# Antibody Fv against Parachela peptidyl-tRNA hydrolase: predicted effects of interface swaps

The target was peptidyl-tRNA hydrolase from Parachela.

Target sequence: MSAAQRGLYPTSDFVPKAECLRELTGMGFDQETCIQALFYTGNNNTDAAVSWVFDNQGMSPQVGGMLRAGNPAGDWGGIVADGECKMVIVVNSALKMSPGKIAAQSAHAAIGAYRMIWESDGSAGNEQKSWLRKWEMDGETTIVLSGDDAPHLESLEQRAKDRGLVVLIVSDAGRTEVASGAKTALCIFGEKDKVDSITRSLQVFR

Starting antibody Fv, numbered sequentially along each chain: VH: QVQLLESGAELARPGASVKLSCKASGYTFTSYDMQWVRQRPGQGLEWIGAINPKYGTTRYSQKFKGKATLTADTSSSTASMQLSSLASEDSAVYYCARLSDTKHYWGQGTSVTVSS VL: DIQMTQSPSSLSASLGGKVTITCKANQDILSELAWYQHKPGKGPRLLIYYAKFLKSGISSRFSGSGSGRDYSFSISNLEPEDAATYYCLQEEDFPLTFGGGTKLEIK

A model of the two together, with the target as the first chain:
């Protein structure tokens, strides 16, 4: 089952086969999960529907402390974080970049951070993916803030690392022979309270 | 430009009260705590307390509980500190400050002299 | 409350020399420490924030280091205008607390 197919919800016109629905609910699966399973597996085979449920680990929103997204549009079969998550992009104001360059550098920061999370491994990577799932479900809150200069961005990067947040700093390709390039933008991502503790003193970028 | 403009020098008698003011400009007053710091002659810097102007919540150093009272008037962007039951040891320079990350802004200081 | 022990309380040094000042906290302050220069008749001037990052416009002769409970501040290639009192400030938790200060004289 592709992620795109999991993103489709049954329409009001879909009528689950009653005997299959009764059999699935009789096994202890919630009705919404059973309807989705029958929809995606062709509405005629309880064994296929059961296999779909186990493959997709369909979880009720009522499972305490752990929310599995009921969002079939995503490729998210894993754990969703309990608390709010936030993405912040800090732009280096000292560089006086054009609006188009700011937009491009901000996109690089966001995509790079997203890729880092998706490619991460282990328990830390699983936690970061749970933050990403929550953030995506809640509308992808993203705030662009103003940083003073490169040292300021680097201090925010270090503070975010020290607090276990996802962080990515972007450098521009036109830099000098000095080992460090121009630091153009910084993405900080994770649990809202921790992100706010680092960034609440910054002004919105204008 | 961020600016913290403090009220003028105060001369007071023991037992009196004074109210120091700090007018903020160049930023959103309700978005940042206002801090108060003093320096007695020949001594180091001492943190007095802070106020959140949006909610009026305050924190005080234990030494200044009962001595200092912090308030904020959001309509005039002005933070104030009242010092009560003044004694000679309260003679000092008093600063208001906005202390956040890299953007630390200080008032010019207000001298308070308590003499009999 | 977090206590900051700053050492030494005073020192005298020659032009072109180097000095080092320390601050020790009684608990971990997670690098939430600033260094200030204070001259009579002026407001304090921020030099270093988050233990090691130089404030914009401040000479690279000033530096900071440390983590946890132990922090250091240094001035290299001393100049006459470096004569001042220097303070650390911890910003990890309320009440905010300054170190006792270090008066630097240039001879």

The structures and the direction of every binding change were predicted computationally, and neither was confirmed by measurement.

## CDR-L1, CDR-L2 and the tip of CDR-H3

Step 1 took the starting design as the baseline. With light p.Glu32Asp in place, the binder was predicted to underperform it. Glu32, in CDR-L1, had formed salt bridges with target Arg159 and Arg163, both on a helix. The variant had no reliable modelled pose, so its own contacts are unknown. Aspartate keeps the negative charge, so charge alone does not explain the loss. The baseline stayed as it was.

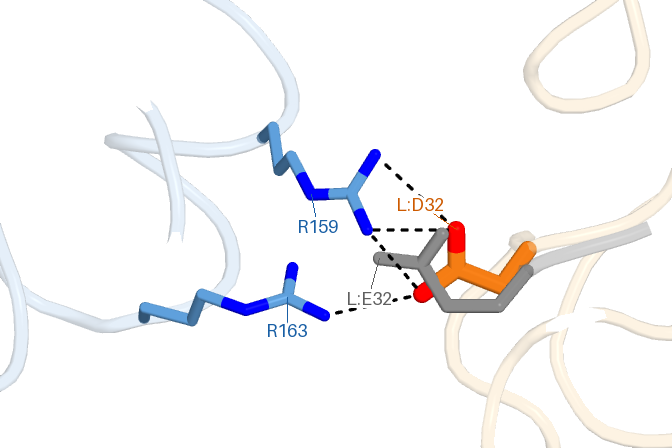
Close-up of light p.Glu32Asp, with the old side chain in gray, the new one in orange and target Arg159 and Arg163 in blue. Only one of the repeated predictions is pictured each time, with dashes for its possible hydrogen bonds; only those that persist from model to model count as bonds in the text.

Step 2 paired heavy p.Thr102Leu with light p.Tyr50Asp. After these swaps, the binder was predicted to show a large loss in affinity relative to the baseline. Thr102, in CDR-H3, had hydrogen-bonded to target Asp148 and rested against His152. Tyr50, in CDR-L2, had lain against Gln158 and Arg159 and hydrogen-bonded to Asp162. No trustworthy pose showed what replaced these contacts. One likely factor is that Asp50 gave up an aromatic ring and put a negative charge near Asp162, but the two swaps were not separated. Neither was kept.

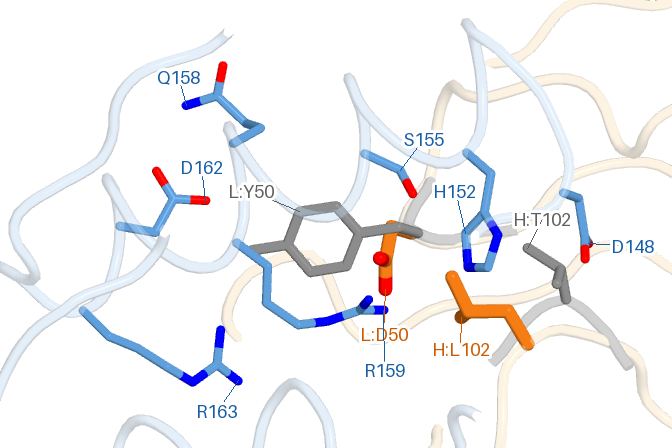
Close-up of light p.Tyr50Asp and heavy p.Thr102Leu, laid onto the earlier pose, with target residues including Asp148, His152, Arg159 and Asp162.

Step 3 combined heavy p.Ser100Ala, light p.Tyr50Glu and light p.Phe53Ser. After them, the predicted affinity for the target was far lower than the baseline's. Heavy Ser100 had made only slight contact with target Ser201. Light Tyr50 held the helix contacts described in step 2, and its neighbor Phe53 had covered Glu154, Ser155 and Gln158. The variant's placement was too uncertain to read. The two CDR-L2 swaps removed both aromatic rings from this surface, which probably cost contact area, though the shares of the three swaps are unknown. The baseline was unchanged.

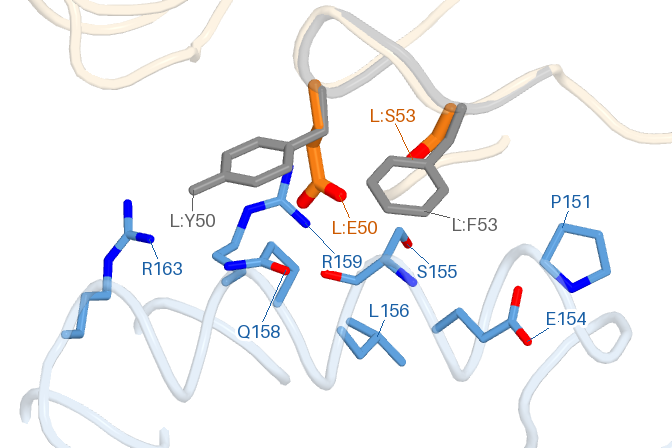
Close-up of light p.Tyr50Glu and p.Phe53Ser, laid onto the earlier pose, with target residues including Glu154, Ser155, Gln158 and Arg159.

## CDR-H1, CDR-L2 and the acid of CDR-H3

Step 4 brought together heavy p.Tyr32Glu, light p.Phe53Glu and light p.Ser56Gly. With all three in place, the binder was predicted to underperform the baseline by a wide margin. Heavy Tyr32, in CDR-H1, had touched target Ser201 and hydrogen-bonded to its backbone. Light Ser56 had only grazed Asp149. The new contacts could not be modelled with confidence. Glu53 would replace an aromatic side chain with a negative charge beside target Glu154, a plausible source of repulsion, but the loss belongs to the set. All three swaps were dropped.

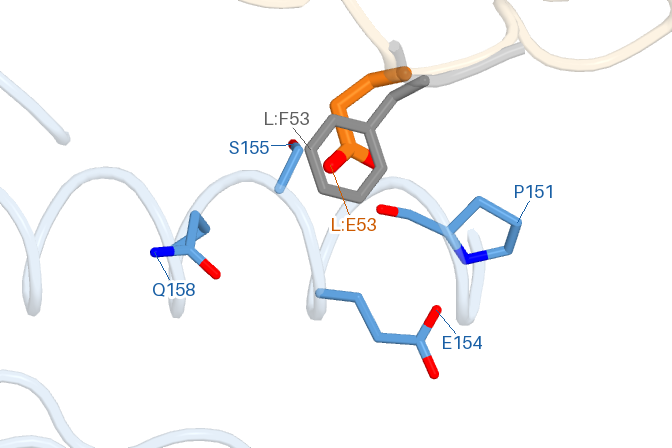
Close-up of light p.Phe53Glu, laid onto the earlier pose, with target Pro151, Glu154, Ser155 and Gln158.

Step 5 tested heavy p.Asp101Ser alone. After this swap, the binder was predicted to show a loss in affinity relative to the baseline. Asp101, in CDR-H3, had hydrogen-bonded to target His152 and formed a salt bridge with Arg159. The pose of the variant was unreliable, but serine carries no charge and cannot form that salt bridge, which probably accounts for at least part of the loss. Asp101 was retained.

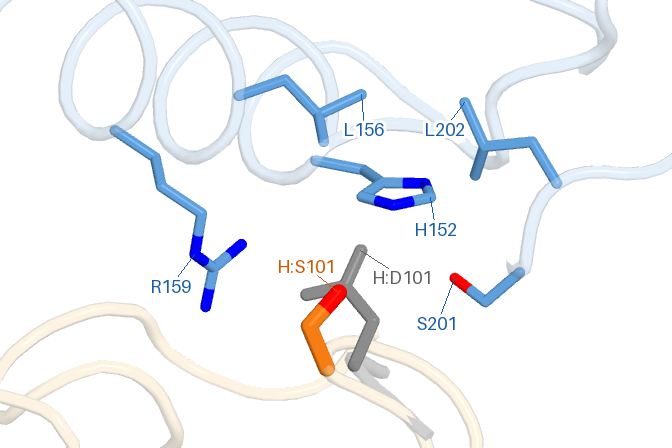
Close-up of heavy p.Asp101Ser, laid onto the earlier pose, with target residues including His152, Arg159 and Ser201.

## CDR-H2 and the target's Gly7–Pro10 loop

Step 6 joined heavy p.Thr57Leu to heavy p.Ser100Val. After these swaps, the predicted affinity for the target was higher than the baseline's. Thr57, in CDR-H2, had made no lasting contact, whereas Leu57 lay against target Leu8, Tyr9, Pro10, Leu21 and Gln31. Val100 still touched the target only lightly, at Ala4, Gln5 and Ser201. Nearby, heavy Asp33 came to rest against Gly7 and Leu8 and hydrogen-bonded to the backbone of Leu8. The nonpolar patch newly covered by Leu57 is a likely contributor, though the pair was not split. Both swaps were carried forward into a new baseline.

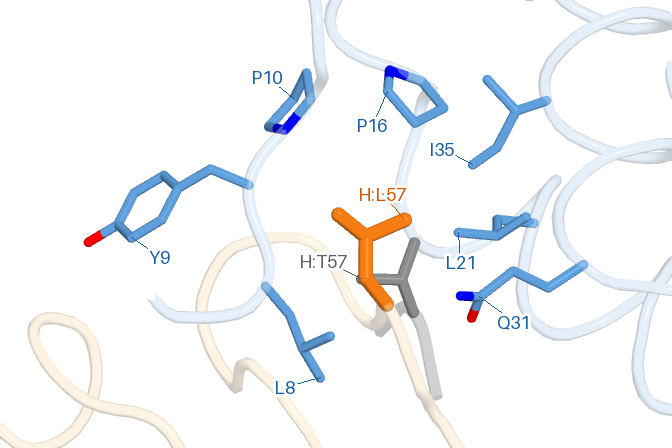
Close-up of heavy p.Thr57Leu, the old binder laid onto the new pose, with target residues including Leu8, Tyr9, Pro10 and Leu21.

Step 7 added heavy p.Ile51Ser, p.Tyr55Phe and p.Asp101Ile to that baseline. With them in place, the binder was predicted to underperform it by a wide margin. In CDR-H2, Ile51 had brushed target Leu8, and Tyr55 had lain against Tyr9, Pro10 and Val15. Asp101 had kept its bonds to His152 and Arg159 and gained a hydrogen bond from its own backbone to Gln5. No dependable pose was available for the variant. Isoleucine at 101 cannot replace the charge opposite Arg159, which may explain part of the fall, as serine there may have suffered from the same lack. The three swaps were discarded.

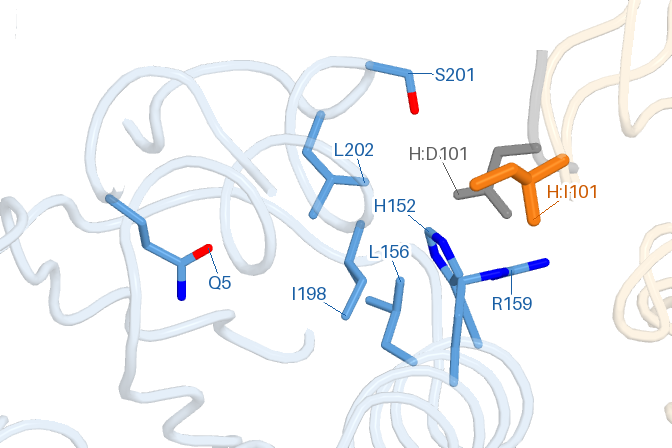
Close-up of heavy p.Asp101Ile, with target residues including Gln5, His152, Arg159 and Ser201.

Step 8 combined heavy p.Tyr32Ile, heavy p.Asp33Gly and light p.Phe53Val. After these swaps, the binder was predicted to show a large loss in affinity relative to the baseline. Heavy Tyr32 had bonded to the backbone of target Ser201 and to Gln203, Asp33 had held Gly7 and Leu8, and light Phe53 had covered Glu154 and Ser155. The model did not settle on a new arrangement. Glycine has no side chain with which to keep Asp33's bond to Leu8, a probable part of the loss, but the individual effects remain unknown. The baseline stood.

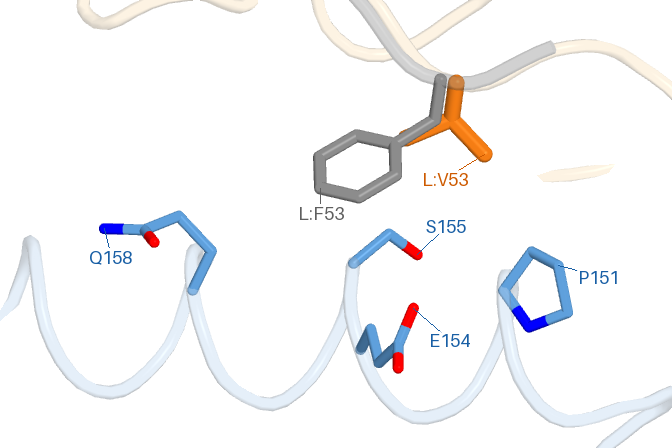
Close-up of light p.Phe53Val, laid onto the earlier pose, with target Pro151, Glu154, Ser155 and Gln158.

## CDR-L1 charge and the CDR-H3 tip

Step 9 set heavy p.Ala50Met beside light p.Glu32Arg. After them, the predicted affinity for the target was far lower than the baseline's. Heavy Ala50, in CDR-H2, had made slight contact with target Leu8. Light Glu32 had bonded to Ser2 as well as to Arg159 and Arg163. The variant's contacts could not be determined. Arg32 would place a positive charge near two target arginines, so repulsion is a reasonable inference, although the larger Met50 may also have contributed. Neither swap was kept.

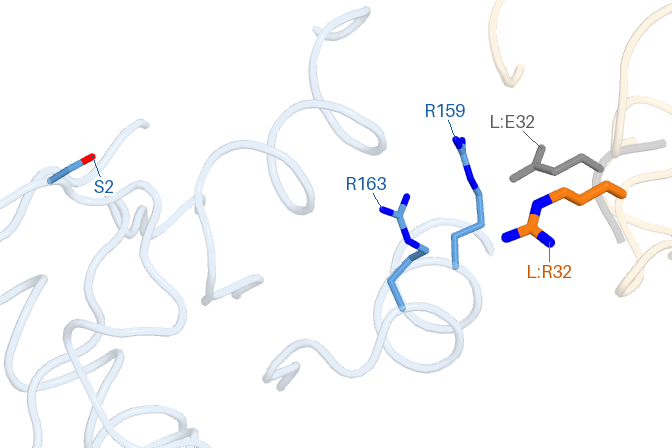
Close-up of light p.Glu32Arg, with target Ser2, Arg159 and Arg163.

Step 10 returned to the CDR-H3 tip with heavy p.Thr102Pro alone. With this swap in place, the binder was predicted to outperform the baseline. Pro102 lost threonine's hydrogen bond to target Asp148 but lay against both Asp148 and His152. Around it, Leu57 reached Phe39, while the backbone of heavy Leu99 and the side chain of Asp101 each bonded to Gln5. In exchange, Asp101 let go of His152, and heavy Lys103 lost a salt bridge with Asp148. This mix of gains and losses does not clearly explain the improvement. Pro102 joined the baseline.

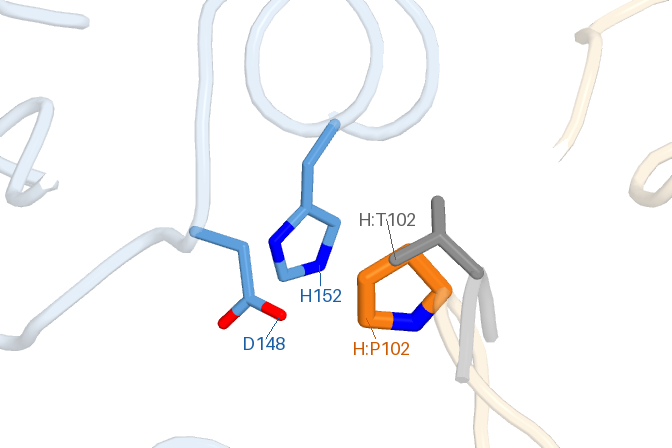
Close-up of heavy p.Thr102Pro, with target Asp148 and His152.

## CDR-H1, CDR-L1 and CDR-L3 around the target's N-terminus

Step 11 tested heavy p.Tyr32Lys alone. After this swap, the binder was predicted to show a large loss in affinity relative to the baseline. Lys32 kept the hydrogen bond to the backbone of target Ser201 but lost the one to Gln203. Elsewhere, Lys103 regained its salt bridge with Asp148, evidently without making up the difference. Lysine has no aromatic ring, and that may matter here as much as the missing bond. Tyr32 stayed.

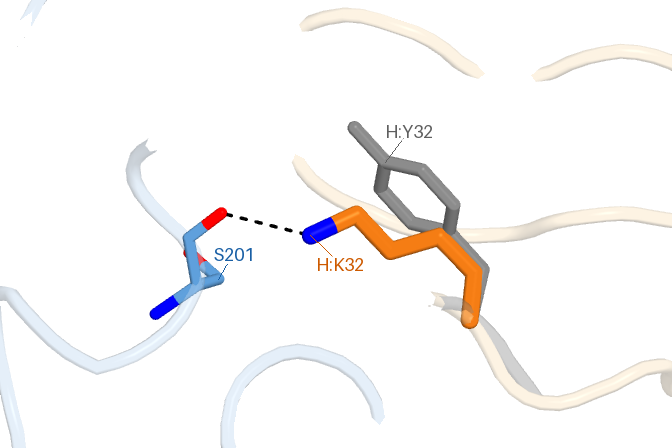
Close-up of heavy p.Tyr32Lys, the old binder laid onto the new pose, with target Ser201.

Step 12 changed three light-chain residues together: p.Ser31Asn, p.Glu32Asp and p.Glu91Leu. After these swaps, the predicted affinity for the target was higher than the baseline's. Asn31, where serine had made no lasting contact, hydrogen-bonded to Asp162. Asp32 kept the salt bridge with Arg159 but gave up Arg163 and Ser2. In CDR-L3, Leu91 kept the backbone bonds with Ala3 and Ala4 and the contact with Ala4, while losing glutamate's bond to Gln5. Light Leu30 also settled against Arg163. The new polar contact from Asn31 may have helped, but credit belongs to the trio. All three swaps entered the baseline.

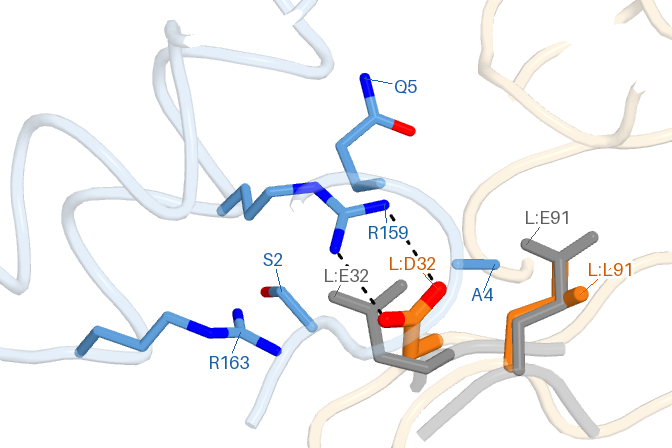
Close-up of light p.Glu91Leu and p.Glu32Asp, with target Ser2, Ala4, Gln5, Arg159 and Arg163.

Step 13 paired heavy p.Ser31Gly with light p.Leu91Val. With both in place, the binder was predicted to underperform the baseline by a wide margin. Gly31 lost a faint CDR-H1 contact with target Gln203, whereas Val91 kept every listed contact of Leu91. Farther off, light Leu30 left Arg163 and light Glu92 lost its bonds to Ser2. Valine's smaller side chain may fill the space near Ala4 less well, but the contacts do not fully account for so large a drop. Both swaps were rejected.

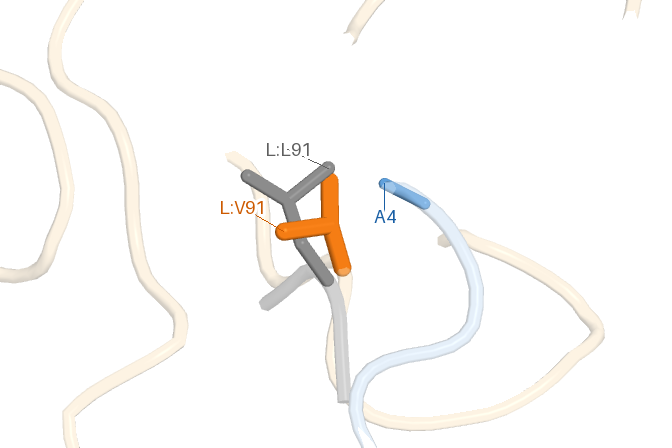
Close-up of light p.Leu91Val, with target Ala4.

## The loop tips and CDR-L2 revisited

Step 14 combined heavy p.Ser31His, heavy p.Pro102Asp and light p.Leu30Ala. After these swaps, the binder was predicted to show a large loss in affinity relative to the baseline. Pro102 had rested against target Asp148 and His152, and light Leu30 against Arg163. The resulting pose was not dependable. Asp102 would bring a negative charge up to Asp148, so like-charge repulsion is one plausible cause among three untested ones. The baseline held.

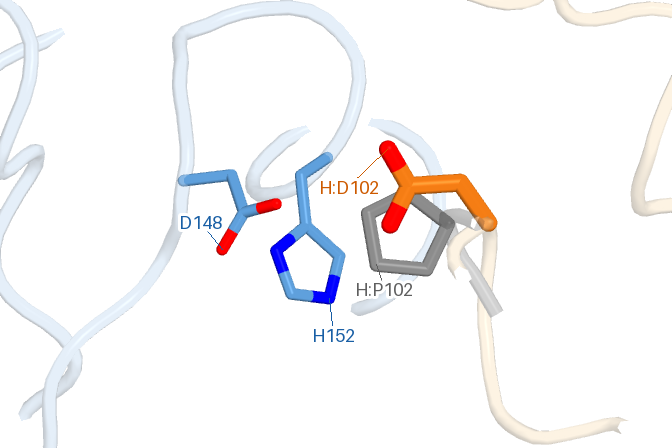
Close-up of heavy p.Pro102Asp, laid onto the earlier pose, with target Asp148 and His152.

Step 15 reversed one earlier change, with light p.Asp32Glu alone. After this swap, the predicted affinity for the target was lower than the baseline's. Glu32 regained Ser2 and the salt bridge with Arg163 while keeping Arg159, so its own contacts would suggest the opposite result. Leu30's contact with Arg163 and Glu92's bonds to Ser2 disappeared, as in step 13, and may be part of the cost. Asp32 stayed.

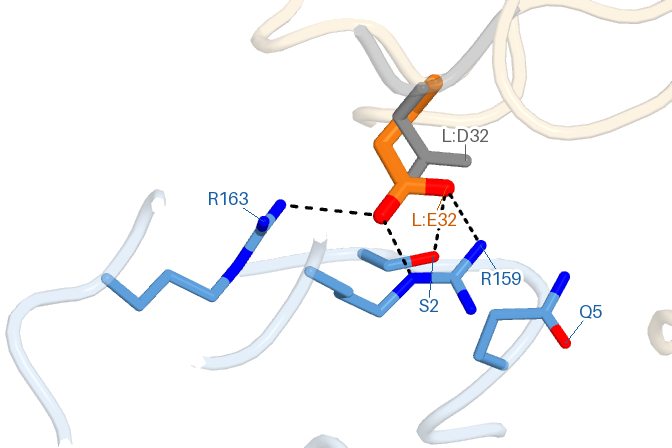
Close-up of light p.Asp32Glu, with target Ser2, Gln5, Arg159 and Arg163.

Step 16 joined heavy p.Ser31Asn, light p.Tyr50Arg and light p.Phe53Tyr. With them in place, the binder was predicted to underperform the baseline by a wide margin. Tyr50 had by then bonded to both Asp162 and Arg163 while covering Gln158 and Arg159. The new contacts were unresolved. Arg50 would set a positive charge near two target arginines, a likely problem, but the separate effects of Asn31 and Tyr53 are unknown. None of the swaps was kept.

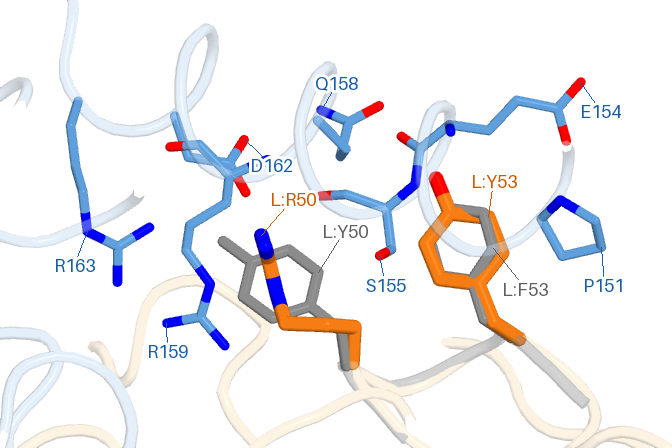
Close-up of light p.Phe53Tyr and p.Tyr50Arg, laid onto the earlier pose, with target residues including Glu154, Gln158, Arg159, Asp162 and Arg163.

## The complete interface

The best design overall was the baseline set in step 12. It carried heavy Leu57, Val100 and Pro102 and light Asn31, Asp32 and Leu91, and its predicted affinity was far higher than the starting design's.

Final design: VH: QVQLLESGAELARPGASVKLSCKASGYTFTSYDMQWVRQRPGQGLEWIGAINPKYGLTRYSQKFKGKATLTADTSSSTASMQLSSLASEDSAVYYCARLVDPKHYWGQGTSVTVSS VL: DIQMTQSPSSLSASLGGKVTITCKANQDILNDLAWYQHKPGKGPRLLIYYAKFLKSGISSRFSGSGSGRDYSFSISNLEPEDAATYYCLQLEDFPLTFGGGTKLEIK

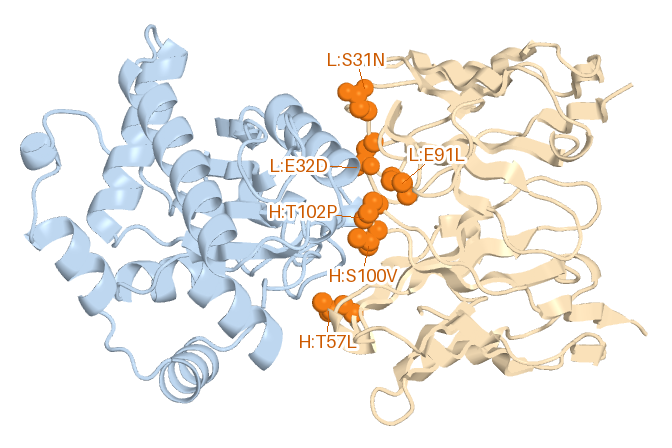
The whole final complex, with the target in pale blue, the binder in pale orange and the side chains that differ from the start as orange spheres.

## What this target wants from a binder

The predictions favor aromatic side chains at light 50 and 53, against the helix spanning Glu154 to Asp162. Acidic, basic and small replacements all accompanied large losses, as did tyrosine at 53, though always alongside other swaps. Heavy Tyr32 has firmer support, since lysine alone was costly.

Acids are favored opposite the target's arginines. Heavy Asp101 faces Arg159, and serine alone weakened the prediction. Light 32 also suits an acid, but the better one depended on context: glutamate in the starting design, aspartate beside Asn31 and Leu91. Arginine there is best avoided.

Nonpolar side chains are favored at heavy 57, over Leu8 to Pro10, and at light 91, beside Ala4, where leucine is the better-supported choice. Both leucines arrived with other swaps, so their individual worth is uncertain. At heavy 102, proline is favored on its own evidence, while leucine and aspartate appeared only in losing combinations. Heavy Ser31 is best left alone for now, because glycine, histidine and asparagine all came with large, unseparated losses.